User: The target is a bacterial N-acetyltransferase: MSANNYHRITFTRLSKIPPNAIIDLMNDPAVRRHLPLAQDEFGYVECDRFVAIKERMWEERGLGPWAFVLDDEFIGWGGLQPEGDDVDLGLVLNQKYWGAGPALYRRILKHAFEELCVDSVTALLPPSRKRVAALRRLGFHKDGEIVIQDQRFIRYRLIRSEVTQSVIR
The starting nanobody, numbered sequentially along its chain, is: QLQLVESGGGLVQPGGSLRLSCEASGSISSFLAMAWYRQAPGKQRELVAWIYGNGYTKYADSVKGRFTISRDNAKNTVYLQMNSLRPEDTAIYYCAARETIDDDPFEHWGKGTPVTVSS

The predicted pose of the binder on its target:
Amino acid sequence: MSANNYHRITFTRLSKIPPNAIIDLMNDPAVRRHLPLAQDEFGYVECDRFVAIKERMWEERGLGPWAFVLDDEFIGWGGLQPEGDDVDLGLVLNQKYWGAGPALYRRILKHAFEELCVDSVTALLPPSRKRVAALRRLGFHKDGEIVIQDQRFIRYRLIRSEVTQSVIR
Amino acid sequence: QLQLVESGGGLVQPGGSLRLSCEASGSISSFLAMAWYRQAPGKQRELVAWIYGNGYTKYADSVKGRFTISRDNAKNTVYLQMNSLRPEDTAIYYCAARETIDDDPFEHWGKGTPVTVSS
Repeated sequence: MSANNYHRITFTRLSKIPPNAIIDLMNDPAVRRHLPLAQDEFGYVECDRFVAIKERMWEERGLGPWAFVLDDEFIGWGGLQPEGDDVDLGLVLNQKYWGAGPALYRRILKHAFEELCVDSVTALLPPSRKRVAALRRLGFHKDGEIVIQDQRFIRYRLIRSEVTQSVIR
Repeated sequence: QLQLVESGGGLVQPGGSLRLSCEASGSISSFLAMAWYRQAPGKQRELVAWIYGNGYTKYADSVKGRFTISRDNAKNTVYLQMNSLRPEDTAIYYCAARETIDDDPFEHWGKGTPVTVSS
């Protein structure tokens, strides 16, 4: 099959996405098994609160997640979010579009290092997450573990000086 | 539709100061970055200063130390404080905003405010 048109993915705000699209993504079993902090029920009330929290993050911290759109389809959300003193990278993608992960990482990391001029970026992954190879190819290294709400996460870190050519390009 | 309206330009003597304002029709916290550009007659538009949502700022070498960009989210306004003005700072100054990390660096532009530095 021909390569996907991942360069056409556009970034917008979660507040511009129809709630049903977000609800469908966040209730997808393939997505939920990698979201250990996810609520058991994600309906309209939870979606409204989720979007409001993420939009407040943008307003208060100047950083937050984007919504990803390809050919008018909401395919996932993610980006850079403050985590303590760290800038944390996370993506939540529809399983159909998991192949877009590397392209999205490169675009977001280029922005983080070249425009925001951060010294490092973290990624917090649950131990069940299998997409670690993509992060390692980008130059992330394991940087300890943390516990959030009784859930264990493995912290990966990419330091500016260790950025690979694939991120820059 | 986002609109950016610049103000504060005018005529000033060398060594003087001006403060430019750019008021946005919507929340400036929704933009990835805000910037000031300038264009002197017969020259290309050039970047003067920009500010990102995390507070990082950057300046053209020609204005570093003399100009300061800042933002006030409550007023949806970006400022350019211009001190120690020189005749070569004479230009039309434009406010710009960038919504996302798509290819174009800045998608929204104001109509500009003229600044003339003349003895």

Advisor: All structures and binding effects here come from computation, not measurement.

User: Does Ser30Pro in the binder's CDR1 leave binding intact?

Advisor: No, it impairs predicted binding. Neither version settles reliably on the target, so contacts cannot explain why. The starting design remains the incumbent, the best so far, on which the next candidate builds.

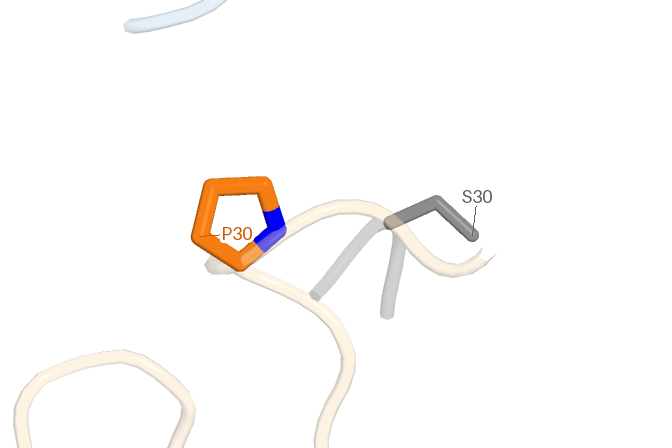
Ser30Pro, with the old binder overlaid on the new pose, shows the old side chain in gray and the new in orange, with no target residue (otherwise blue) near enough to draw. Dashes in these pictures mark polar contacts in a single prediction; the text goes by what most predictions agree on, which may be fewer bonds.

User: How does Tyr56Ile in CDR2 alter the interaction?

Advisor: The predicted interaction is greatly enhanced. The binder previously had no dependable placement; now it docks with Ile56 against the target's Leu116 and Cys117. A compact hydrophobic side chain probably fits this nonpolar patch better than a bulky phenol. This candidate becomes the incumbent.

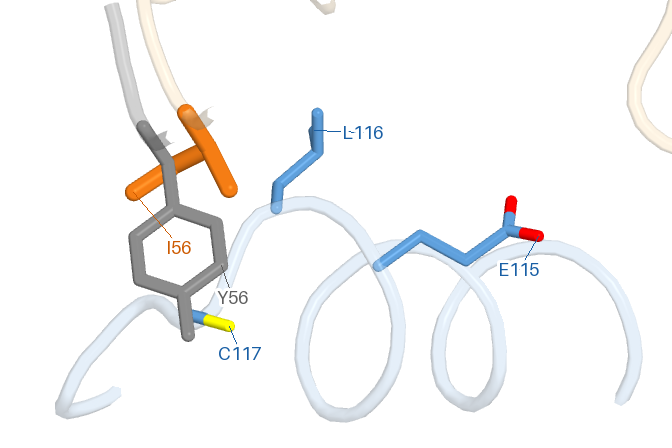
Tyr56Ile is shown with target Glu115, Leu116 and Cys117.

User: Will Ile101Ser in CDR3 let the binder engage more strongly?

Advisor: No, far less strongly in the prediction. Ile101 nestles among target Phe11, Trp66, Arg107, Ile108 and His111. Small, polar serine presumably cannot fill that largely hydrophobic pocket, and the binder loses its defined placement.

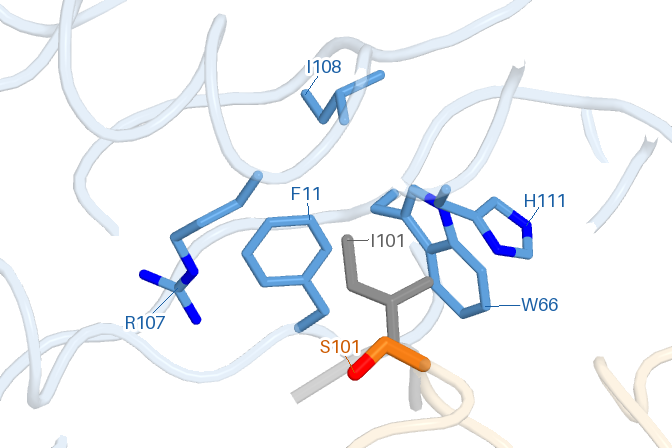
Ile101Ser is overlaid on the earlier pose beside target Phe11, Trp66, Arg107, Ile108 and His111.

User: Does binding survive Gly53Tyr in CDR2?

Advisor: No, predicted binding is severely impaired. Gly53 only grazes target Arg61 and Gly62, and with tyrosine no reliable complex emerges. There may be no room for a ring, or the loop may need glycine's flexibility.

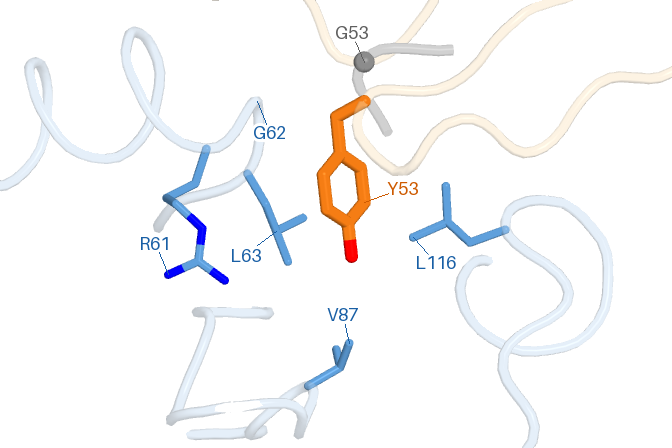
Gly53Tyr is shown with target Arg61, Gly62, Leu63, Val87 and Leu116.

User: What does Glu107Thr in CDR3 do to the interaction?

Advisor: It enhances the modelled interaction. Neither side chain touches the target consistently, so the effect seems indirect. Elsewhere, binder Lys58 gains a hydrogen bond to the backbone of target Glu115, and binder Asp102 now rests against target Thr10. The replacement joins Ile56 in the incumbent.

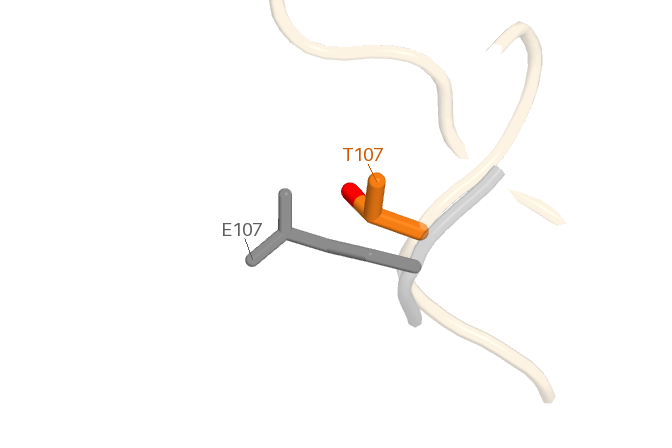
Glu107Thr is shown with no target residue in range.

User: Will Thr100Asp in CDR3 strengthen engagement?

Advisor: No, engagement is expected to be much weaker. Thr100 lies against target Phe11 and hydrogen-bonds to its backbone, whereas the aspartate candidate has no convincing placement. Burying a charge beside that aromatic residue is probably costly.

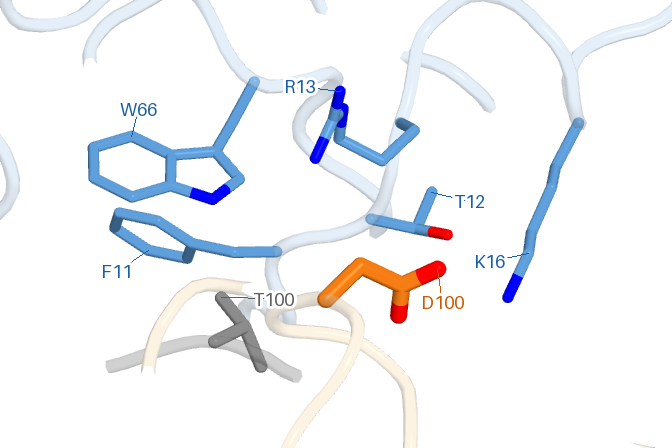
Thr100Asp is overlaid on the earlier pose near target Phe11, Thr12, Arg13, Lys16 and Trp66.

User: Do Ser30Ile in CDR1 and Tyr52His in CDR2 together leave binding intact?

Advisor: No, they impair computed binding. Ser30's backbone hydrogen-bonds to target Arg13; Ile30 merely brushes it, although binder Ser29 picks up such a bond. Tyr52 contacts target His111, Glu115 and Leu116 and hydrogen-bonds to Glu115, while the shorter histidine keeps only Leu116. Binder Asn54 also loses its hydrogen bond to target Leu116, and binder Lys58 its hold on Glu115. The CDR2 losses look important, but neither replacement is tested alone, and neither is kept.

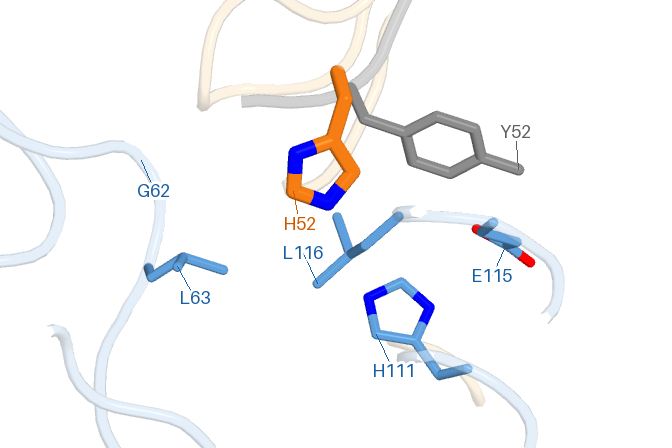
Tyr52His is shown with target Gly62, Leu63, His111, Glu115 and Leu116.

User: State how Ile101Gln alters the interaction.

Advisor: The predicted interaction is greatly diminished. Isoleucine's packing around target Phe11, Trp66 and Ile108 gives way to an uncertain placement. Glutamine is larger than serine yet also fares poorly, suggesting that the pocket needs nonpolar character as well as bulk.

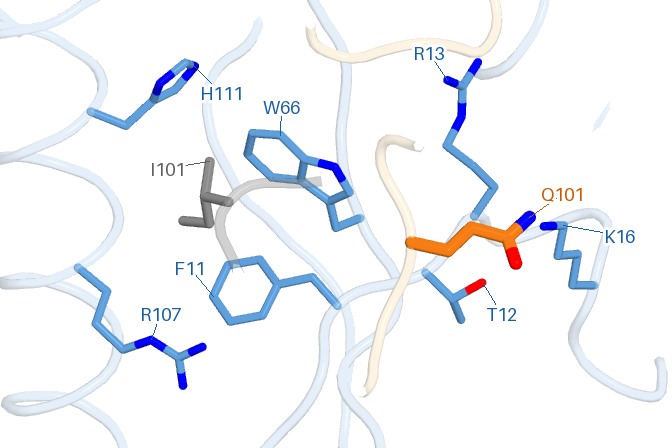
Ile101Gln is overlaid on the earlier pose near target Phe11, Trp66, Arg107 and His111.

User: Will Ser29Met with Ser30Tyr in CDR1 make the binder engage more strongly?

Advisor: Yes, more strongly, as modelled. Met29 sits against target Glu59, as serine did. Tyr30 keeps the backbone hydrogen bond to target Arg13 and adds packing against it, plausibly because aromatic rings pair well with arginine. Binder Ser27 also gains a hydrogen bond to Glu59. Credit cannot be divided between the replacements, and both enter the incumbent.

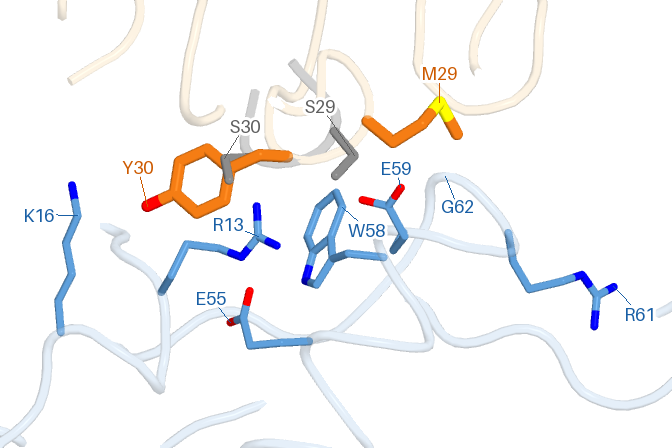
Ser29Met and Ser30Tyr are shown with target residues including Arg13, Trp58 and Glu59.

User: On this new incumbent, does Ile101Gln leave binding intact?

Advisor: No, predicted binding again falls sharply. Ile101 occupies the same target pocket, and glutamine again leaves the binder without a settled position. The revised CDR1 apparently cannot compensate.

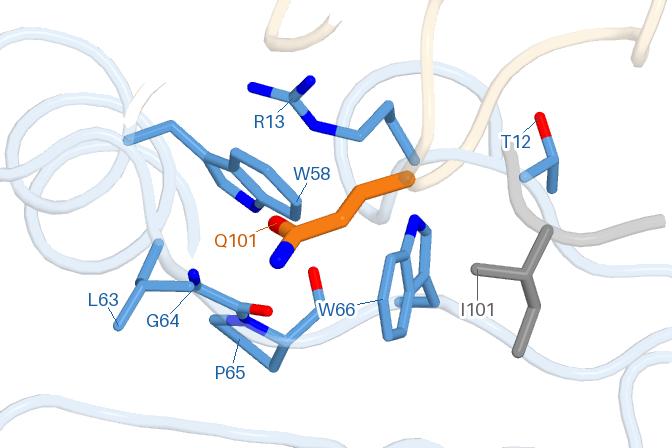
Ile101Gln is overlaid on the earlier pose near target Thr12, Arg13, Trp58 and Trp66.

User: How do Thr100Glu and Asp102Leu together in CDR3 alter the interaction?

Advisor: They greatly diminish it in the prediction. Thr100 touches target Phe11, while Asp102 rests on target Thr10, hydrogen-bonds to the Phe11 backbone and forms a salt bridge with target Arg107. The candidate has no reliable docking arrangement. Adding charge at 100, removing it at 102, or both could be responsible.

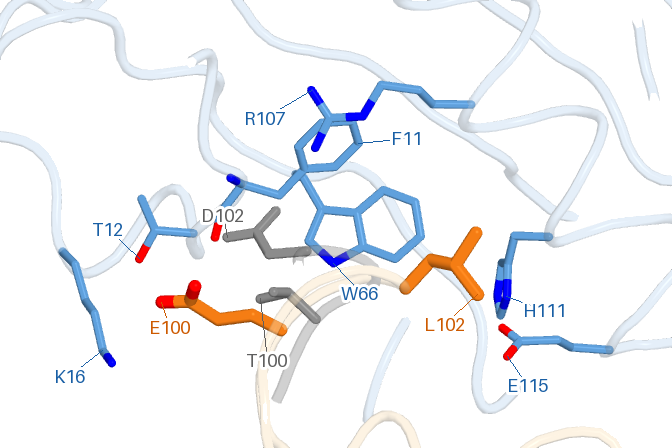
Thr100Glu and Asp102Leu are overlaid on the earlier pose near target Phe11, Lys16, Trp66 and Arg107.

User: Will Leu32Pro in CDR1 tighten engagement?

Advisor: No, computed engagement is far weaker. Leu32 leans on target His111, whereas proline meets target Trp58 instead. Binder Tyr52 also loses its packing with target His111 and Leu116 and its hydrogen bond to Glu115. Proline's constrained backbone may reshape the loop and unseat neighbouring contacts.

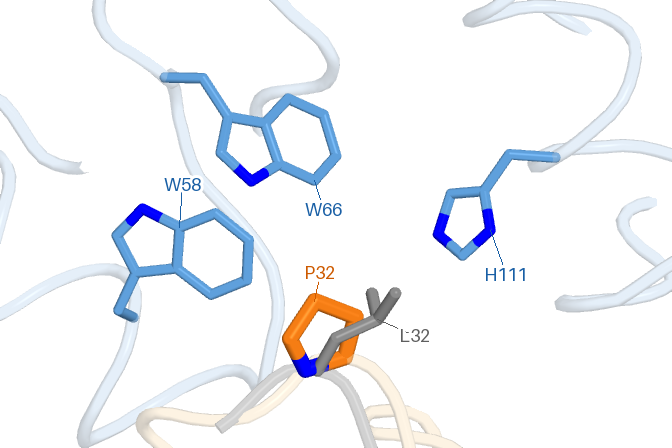
Leu32Pro is shown with target Trp58, Trp66 and His111.

User: Does Asp102Ile alone preserve binding?

Advisor: No, it severely impairs predicted binding. Aspartate's contacts with target Thr10, Phe11 and Arg107 give way to an ill-defined complex. Like leucine, isoleucine cannot form the salt bridge, which suggests that this position needs its negative charge.

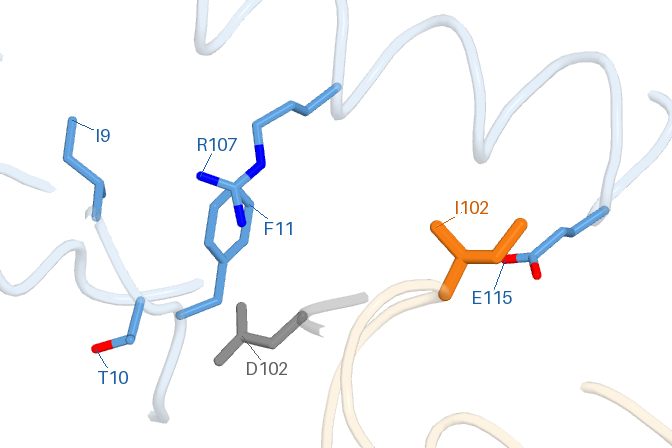
Asp102Ile is overlaid on the earlier pose near target Ile9, Thr10, Phe11 and Arg107.

User: What effect does Asp103Ser in CDR3 have on the interaction?

Advisor: It leaves the predicted interaction essentially unaltered. Neither residue makes lasting contact with the target, so this charge appears dispensable, unlike its neighbour's. The incumbent stays, with Asp103.

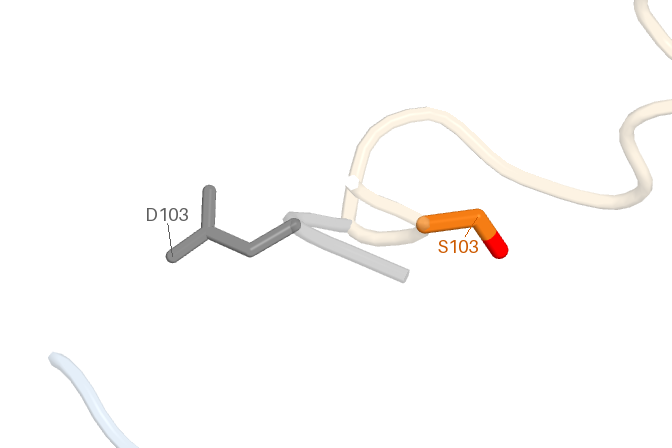
Asp103Ser is shown with no target residue close enough to draw.

User: Will Met29Val in CDR1 with Thr100Leu in CDR3 let the binder engage more strongly?

Advisor: No, it is expected to engage far less strongly. Met29 contacts target Glu59 and Thr100 contacts target Phe11, but the candidate finds no dependable placement. Every replacement at 100 accompanies a large loss, so threonine's small, hydroxyl-bearing shape may matter, although Val29 could contribute here.

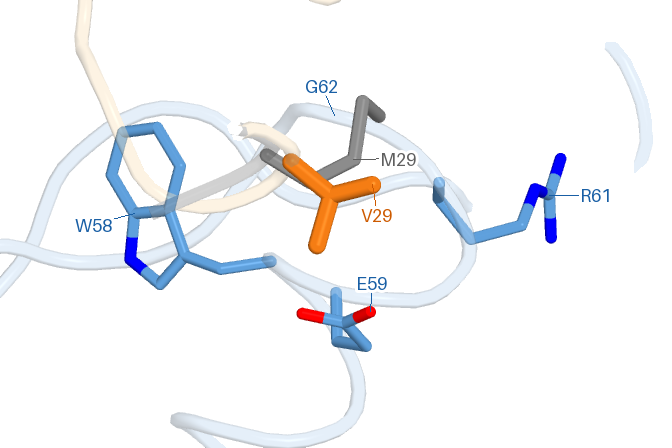
Met29Val is overlaid on the earlier pose near target Trp58, Glu59, Arg61 and Gly62.

User: Which design is best overall?

Advisor: The incumbent carrying Ser29Met, Ser30Tyr, Tyr56Ile and Glu107Thr is predicted to bind far better than the start, with a confidently modelled interface. Its sequence is: QLQLVESGGGLVQPGGSLRLSCEASGSIMYFLAMAWYRQAPGKQRELVAWIYGNGITKYADSVKGRFTISRDNAKNTVYLQMNSLRPEDTAIYYCAARETIDDDPFTHWGKGTPVTVSS

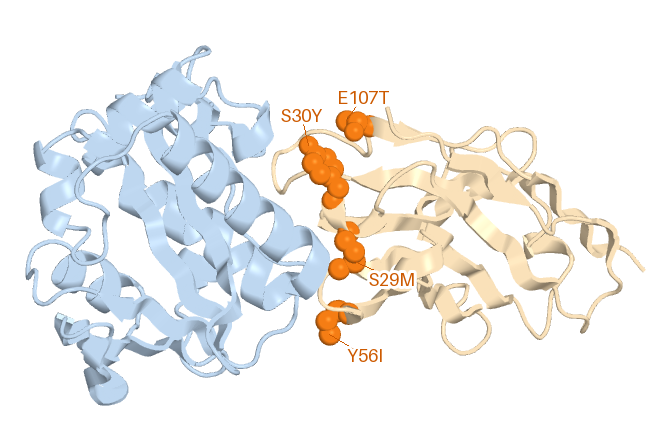
The final complex shows the target in pale blue, the binder in pale orange and the changed side chains as orange spheres.

User: What does this target want from a binder?

Advisor: The predictions favor a CDR3 with hydrophobic Ile101 in the pocket around target Phe11, Trp66 and Ile108, flanked by small, neutral Thr100 and by acidic Asp102 facing target Arg107. Binder Arg98 and Glu99 form salt bridges with target Glu115 and Lys16, respectively, though neither is varied.

In CDR2, they favor Tyr52 reaching target Glu115, glycine at 53, and aliphatic Ile56 against target Leu116 and Cys117, with binder Asn54 and Lys58 hydrogen-bonding to the nearby target backbone. In CDR1, they favor Leu32 on target His111 and the Met29 and Tyr30 pair on target Glu59 and Arg13. Outside the direct contacts, threonine is preferred to glutamate at binder position 107, and 103 tolerates serine.

They disfavor polar side chains at binder position 101, hydrophobic ones at 102, negative charge at 100, a bulky ring at 53, and proline at 30 or 32.